Researcher: A phenylalanine on a loop, with lysine and arginine close by, marks this site on a ribonuclease HI family protein.

The target sequence is MKLTIYIDGACRFNPGPAGIGVWIIGDEGRTIAEISEYIGEATNNVAEWGAYLRALKEALALGAGEAVIFTDSKLLAEQVRGTFKVRDPRLQGFWREAKRLEPKFTRMTLTHIPRENNKRADALSKKAVEGRPRQSEKPAAEAP

The starting minibinder is NPYRELVGLPGKESGALHAVVDRKGDTEALSELIRRARRITPDPRLILAALRRVAIQDGFDDAEIAKVLRAARRLLRQ

Predicted complex (target, then binder):
Amino acid sequence: MKLTIYIDGACRFNPGPAGIGVWIIGDEGRTIAEISEYIGEATNNVAEWGAYLRALKEALALGAGEAVIFTDSKLLAEQVRGTFKVRDPRLQGFWREAKRLEPKFTRMTLTHIPRENNKRADALSKKAVEGRPRQSEKPAAEAP
Amino acid sequence: NPYRELVGLPGKESGALHAVVDRKGDTEALSELIRRARRITPDPRLILAALRRVAIQDGFDDAEIAKVLRAARRLLRQ
């Protein structure tokens, strides 16, 4: 099964209230899932990585062998590729988890796209920031 | 508050600082970020303070921060 996935992170301030958006599309262009989740206080980069990690987990839970993932974050794309360093300790935790999950796909790609081509995921991430915290939400890890 | 806006400005563009350090002093993205920052404030000291704050948040060490700020100062003189 192949999934097409758009991801986005948002935060009100940097750092501040943060959210993730994940839009999952199936083989026939059907929306399979839309995720809008508040993640507590975070930087923008933590939110972008959080969206990426959530997309990997959801795709595997759906039984995907192939995932084509799009982001409007150049930094995320370059850090996943290994051309930019991951320095922040919270991000290093996310990086390690991503590297555990990525090999479980037969094929997985993360591609940087223009922001105007990521509107649905952007709306989902911003909705999460603007919504009230829910009982089941987990806060972001504390900043140092 | 112009400082708060400046710290938020990198957002999805925060790769500008990383390019300076990880891509052998590539300042193209930083130059664009600075042009955007100047629309928020003309004060170069406030822009530099915000860039330092963002670099600290991204986990840059002192030498890396100094490299980013040297490049930014050079661009701000223009």

How do they meet?

Modeller: All structures and binding changes here come from computation, not measurement. The binder's first helix lies against that phenylalanine, the target's Phe84, and also reaches its Phe13, Asn14 and Asn45. The binder's Asp22, Phe60 and Glu64 gather around the target's Arg87.

Researcher: The first variant combines G15D and R45E. What happens?

Modeller: The binder's Gly15, in helix 1, grazes the target's Leu75 and Phe84, while its Arg45, in helix 3, has no lasting contact. The pair is predicted to be tolerated, and the starting design remains the current lead. Asp15 hydrogen-bonds to the backbone of Leu75 and Glu45 makes no steady contact. The binder's Lys12 stops resting against the target's Arg115, perhaps offsetting the new bond.

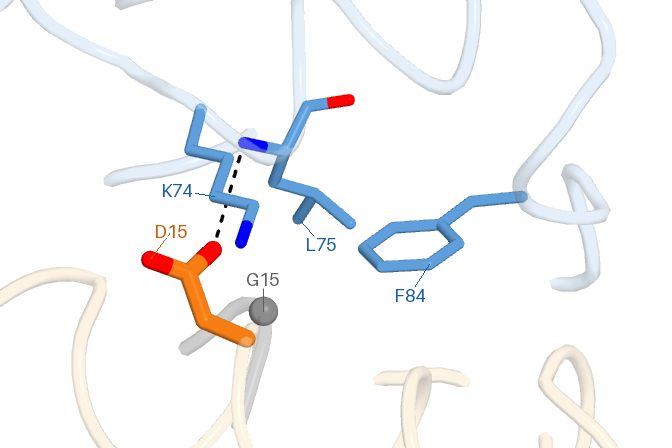
G15D near the target's Lys74, Leu75 and Phe84, with the old side chain gray, the new one orange and target residues blue. In every panel, a dashed line is a polar contact in that particular model; the discussion ignores those that don't recur across predictions.

Researcher: And G15D alone, at that glycine beside Leu75 and Phe84?

Modeller: The predicted effect is neutral, so it is not kept. The pose shifts, and Asp15 lies against the target's Lys74 while bonding to the Leu75 backbone. Lys12 again loses Arg115, so the same trade may apply.

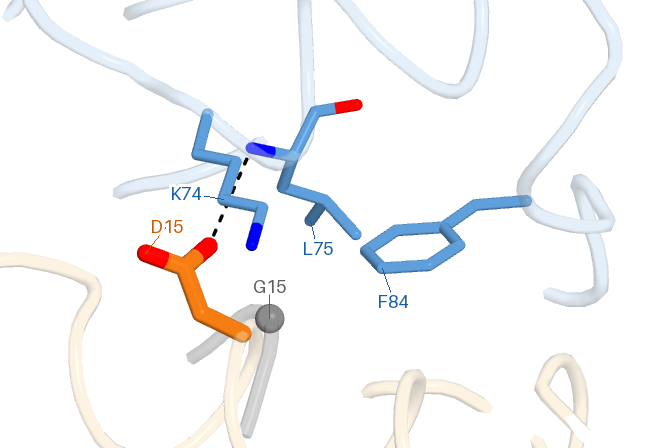
G15D with the target's Lys74, Leu75 and Phe84.

Researcher: What about K12L with H18I?

Modeller: In the binder's first helix, Lys12 forms salt bridges with the target's Asp8, Glu48 and Asp72 and touches Arg115, while His18 rests on Leu75 and Phe84. The variant is predicted to be severely damaging, with no reliable binding mode. Leucine cannot pair with acids, and isoleucine lacks histidine's flat, polar ring. Either could be responsible.

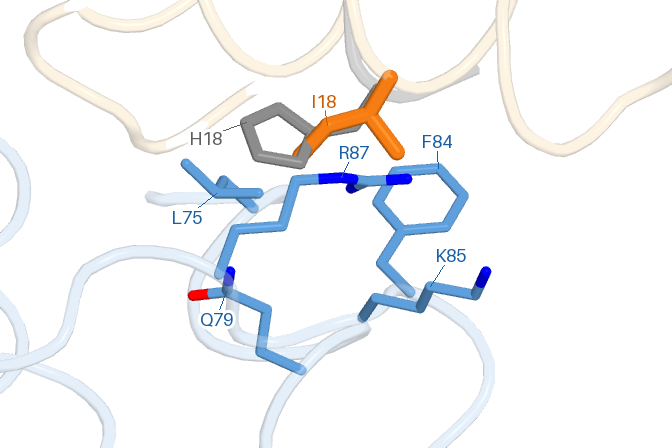
H18I beside the target's Leu75, Gln79, Phe84, Lys85 and Arg87.

Researcher: How do Q57S and F60Q fare together?

Modeller: The binder's Gln57, in helix 3, brushes the target's Asn14, Pro15, Thr43 and Asp88. Phe60, in the following loop, lies against Arg87. The predicted effect is strongly negative, and the binder's placement becomes uncertain. Aromatic rings suit arginine's flat, charged end, so losing one may matter, although the shorter serine could contribute too.

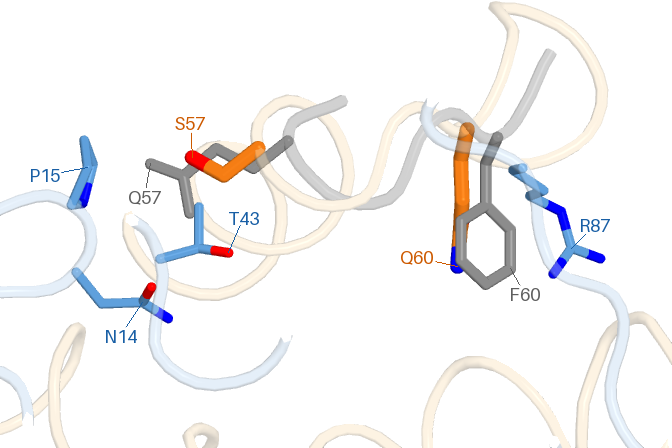
Q57S and F60Q with the target's Asn14, Pro15, Thr43 and Arg87.

Researcher: Suppose H18L is paired with E64Y.

Modeller: The binder's His18 sits on Leu75 and Phe84, and its Glu64, in helix 4, leans on Arg87 and forms a salt bridge with it. This combination is predicted to be highly damaging. No dependable pose emerges. Tyrosine gives up the charge pairing and leucine gives up the ring, but their effects cannot be separated.

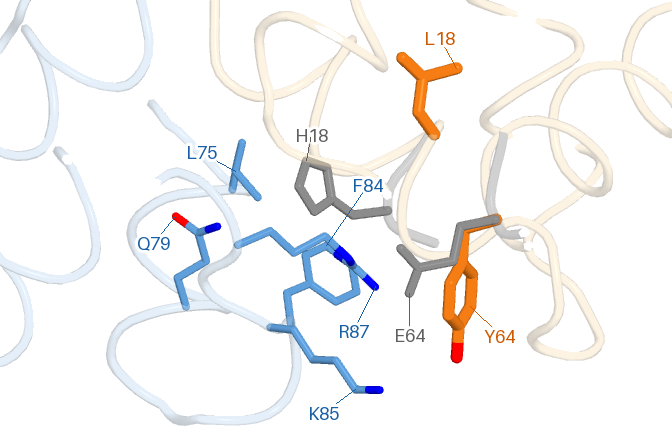
H18L and E64Y laid onto the earlier design's pose, near the target's Leu75, Gln79, Phe84, Lys85 and Arg87.

Researcher: What does D22P do?

Modeller: The binder's Asp22, late in helix 1, touches the target's Phe84 and Lys85, hydrogen-bonds to the Lys85 backbone and pairs with Arg87. Here the predicted effect is sharply negative, leaving no trustworthy pose. Proline's side chain can make neither polar interaction, and it may also distort the helix.

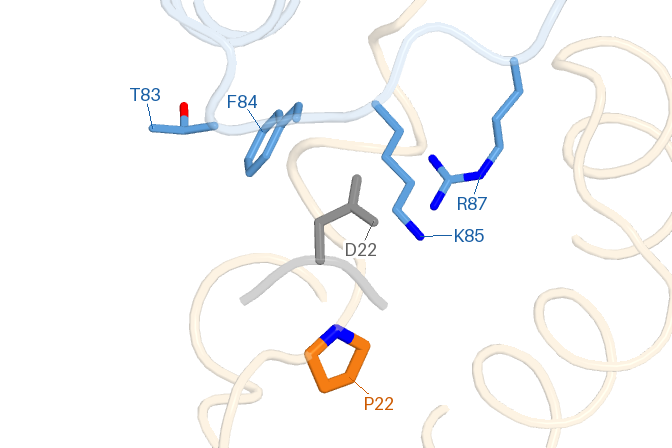
D22P laid onto the earlier design's pose, by the target's Thr83, Phe84, Lys85 and Arg87.

Researcher: And D22W together with Q57R?

Modeller: These replace the aspartate that holds Lys85 and Arg87 and the glutamine that skims the patch around Asn14. They are predicted to be very damaging, and the complex has no convincing arrangement. As with proline, losing the small acid is a plausible cause, though Arg57 also brings bulk and positive charge.

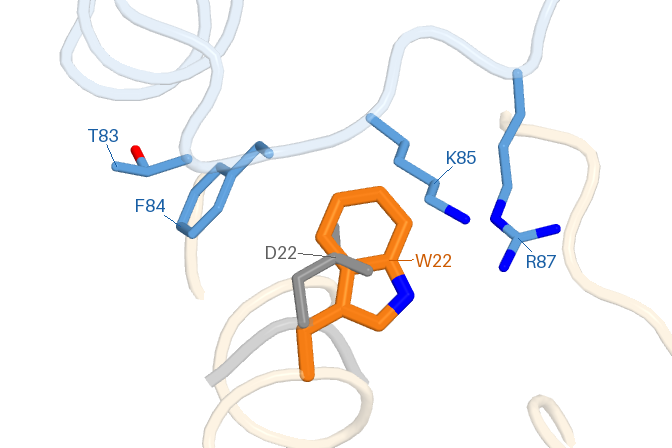
D22W among the target's Thr83, Phe84, Lys85 and Arg87.

Researcher: What comes of G8N?

Modeller: The binder's Gly8, in helix 1, only just reaches the target's Asn14. The mutation is predicted to be tolerated, without displacing the current lead. Asn8 hydrogen-bonds to the Asn14 backbone and the binder's Ala19 settles on Phe84, but its Ser14 and Asp58 lose their hydrogen bonds to Asn45. Gains and losses seem to cancel.

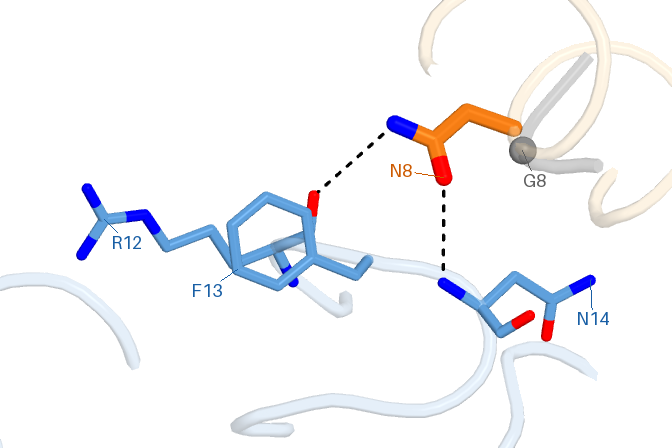
G8N next to the target's Arg12, Phe13 and Asn14.

Researcher: What if the glycine near Leu75 and Phe84 takes G15R?

Modeller: A large negative effect is predicted. Arg15 presses against the target's Lys74 and Leu75, and the binder's hydrogen bonds to Asn45 disappear. Since aspartate is accommodated here, the likely trouble is a long, positive side chain beside a lysine.

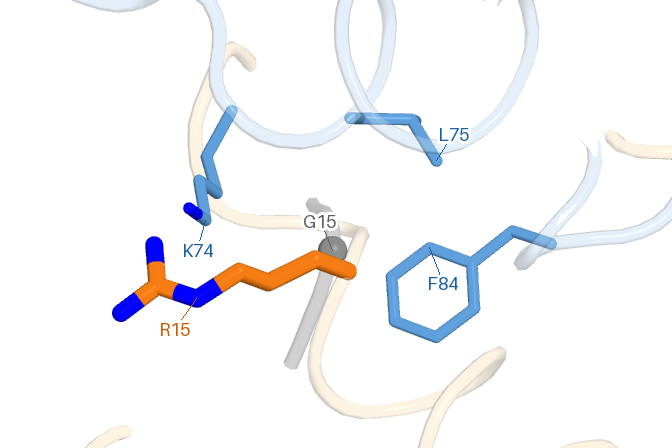
G15R facing the target's Lys74, Leu75 and Phe84.

Researcher: How about A19I?

Modeller: The binder's Ala19, in helix 1, makes glancing contact with Phe84. Isoleucine is predicted to be heavily damaging, with no settled pose. There is probably too little room between the helix and that ring for a branched side chain.

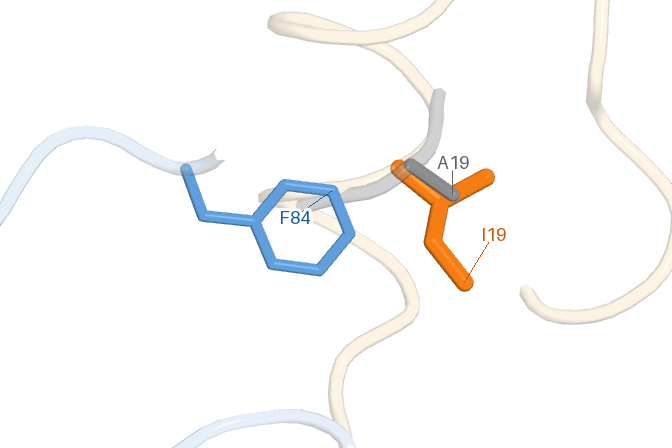
A19I and the target's Phe84.

Researcher: Where do R4F and G59E take the design?

Modeller: The binder's Arg4, in helix 1, rests on the target's Phe13, and its loop residue Gly59 lightly touches Arg87 and Asp88. The predicted effect is negative. Phe4 finds no steady partner, while Glu59 meets Arg87, Asp88 and Pro89. Glu64 stops packing against Arg87, and the binder's Arg36 comes near the like-charged Arg115. Losing the Phe13 contact or placing an acid beside Asp88 could each explain the decline.

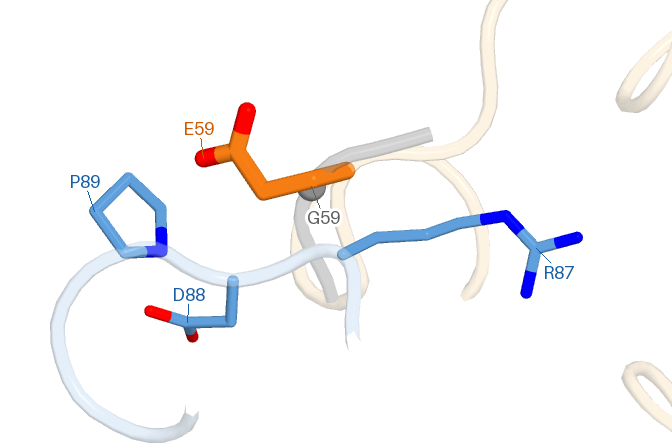
G59E with the target's Arg87, Asp88 and Pro89.

Researcher: F60W changes the binder's ring against Arg87. What is the result?

Modeller: It is predicted to be seriously damaging. Trp60 still lies on Arg87, so the contacts do not explain it. The larger ring may simply fit this loop poorly.

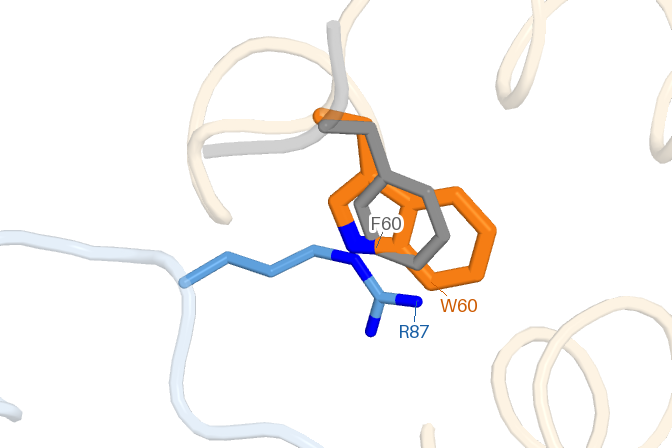
F60W against the target's Arg87.

Researcher: And I56K?

Modeller: The binder's Ile56, in helix 3, has no regular contact with the target. This mutation is predicted to be advantageous, and the variant becomes the current lead. Lys56 has no steady target partner either, and Glu64 no longer packs against Arg87, so the contacts leave the gain unexplained.

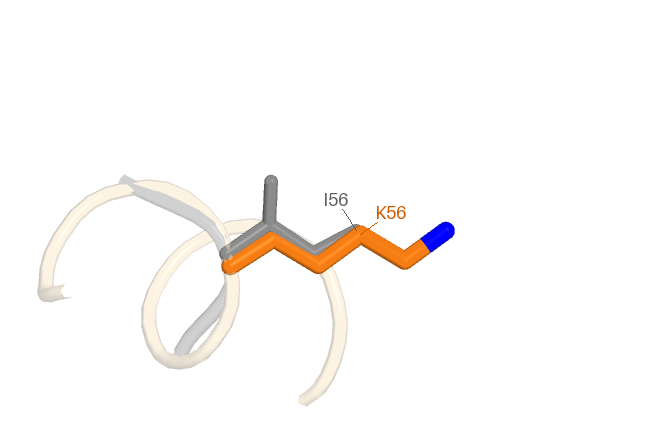
I56K, with no target residue close enough to be drawn.

Researcher: With Lys56 in place, what do P10T and G15D do?

Modeller: Both are in the binder's first helix, where Pro10 has no persistent target contact and Gly15 skims Leu75 and Phe84. The predicted effect is strongly positive, and both are carried into the current lead. Thr10 makes no steady contact, while Asp15 lies against Lys74 and Leu75. The binder's Gln57 gains a hydrogen bond to the Asn14 backbone, and Glu64 packs on Arg87 again. Its Val7 loses a backbone hydrogen bond to Asn14, and Lys12 loses its links to the target's Asp8 and Gly9.

Replacing proline may let the helix reseat, with aspartate complementing Lys74. But G15D alone is neutral in the starting design and P10T never appears alone, so neither can take the credit.

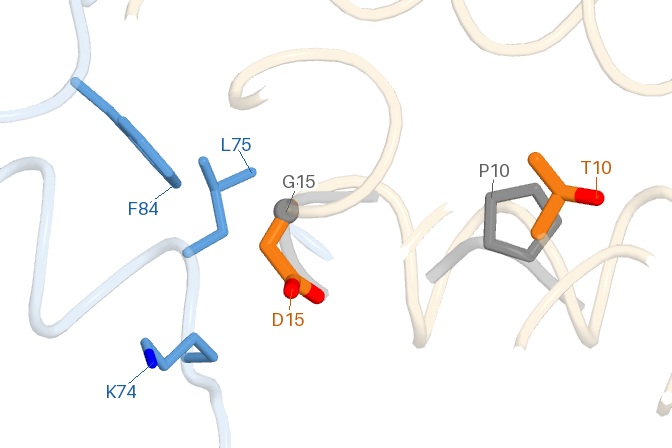
P10T and G15D, shown with the target's Lys74, Leu75 and Phe84.

Researcher: What about F60Y with E64F on that design?

Modeller: The binder's Phe60 and Glu64 both lie against Arg87, the glutamate also forming a salt bridge. The pair is predicted to be markedly damaging. Both new rings touch Arg87, but that salt bridge is gone. Gln57 trades contact with the target's Thr43 for a backbone hydrogen bond to its Arg90, and Asp58 approaches the like-charged Asp88. The lost charge pairing is a reasonable suspect, though tyrosine's hydroxyl may also matter.

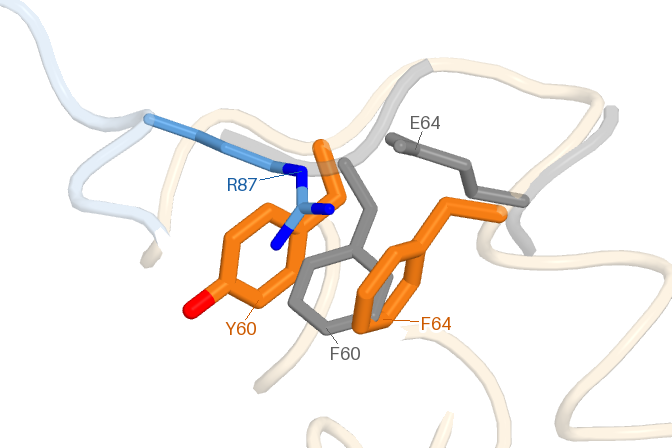
F60Y and E64F around the target's Arg87.

Researcher: And D15K with D22G?

Modeller: The binder's Asp15 touches Lys74 and Leu75, while Asp22 contacts Phe84, the Lys85 backbone and Arg87. The predicted effect is deeply negative. Lys15 keeps the same neighbours, but Gly22 holds nothing steadily. The binder's Ser14 loses Asn45, and its Arg23 loses both Phe84 and a salt bridge to Glu78. Removing acids from this positive surface probably hurts, with each mutation's share unknown.

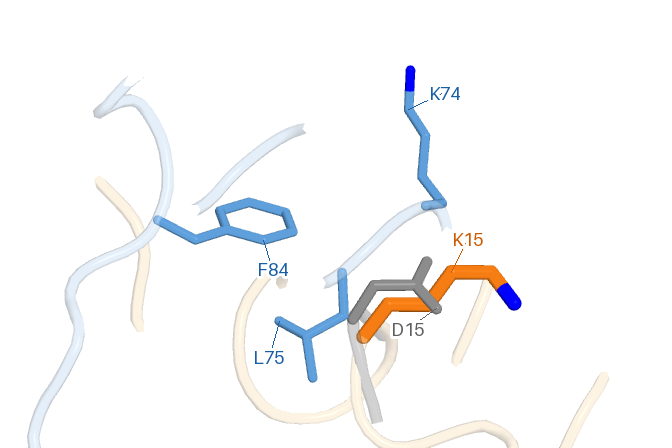
D15K near the target's Lys74, Leu75 and Phe84.

Researcher: Which design comes out best, and what does this target want?

Modeller: The best carries P10T, G15D and I56K. Its modelled interface is confident, and its predicted binding is far better than the start's.

Its sequence is NPYRELVGLTGKESDALHAVVDRKGDTEALSELIRRARRITPDPRLILAALRRVAKQDGFDDAEIAKVLRAARRLLRQ

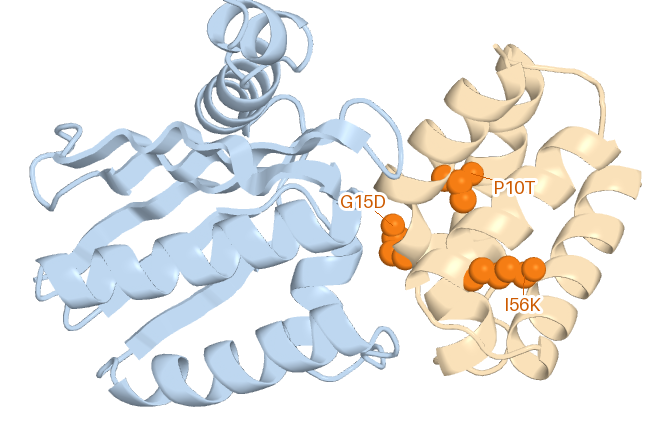
The final complex, with the target pale blue, the binder pale orange and side chains that differ from the start as orange spheres.

Modeller: The predictions favor a close fit around the target's Phe84, supplied by the binder's His18, a small Ala19, Asp22 and Arg23. Around the target's Arg87, they favor acids at binder positions 22 and 64 and phenylalanine at 60, although the evidence for Glu64 and His18 comes only from paired mutations. Aspartate suits position 15, beside Lys74, in a design that also has Thr10 and Lys56.

The rest of the modelled interface relies on the binder's polar Ser14 and Asp58 at Asn45, Gln57 and Val7 at Asn14, Arg4 on Phe13, and Glu13 paired with Arg115. The predictions argue against a long positive side chain at 15, extra bulk at 19 or 60, and giving up the acids that face Arg87.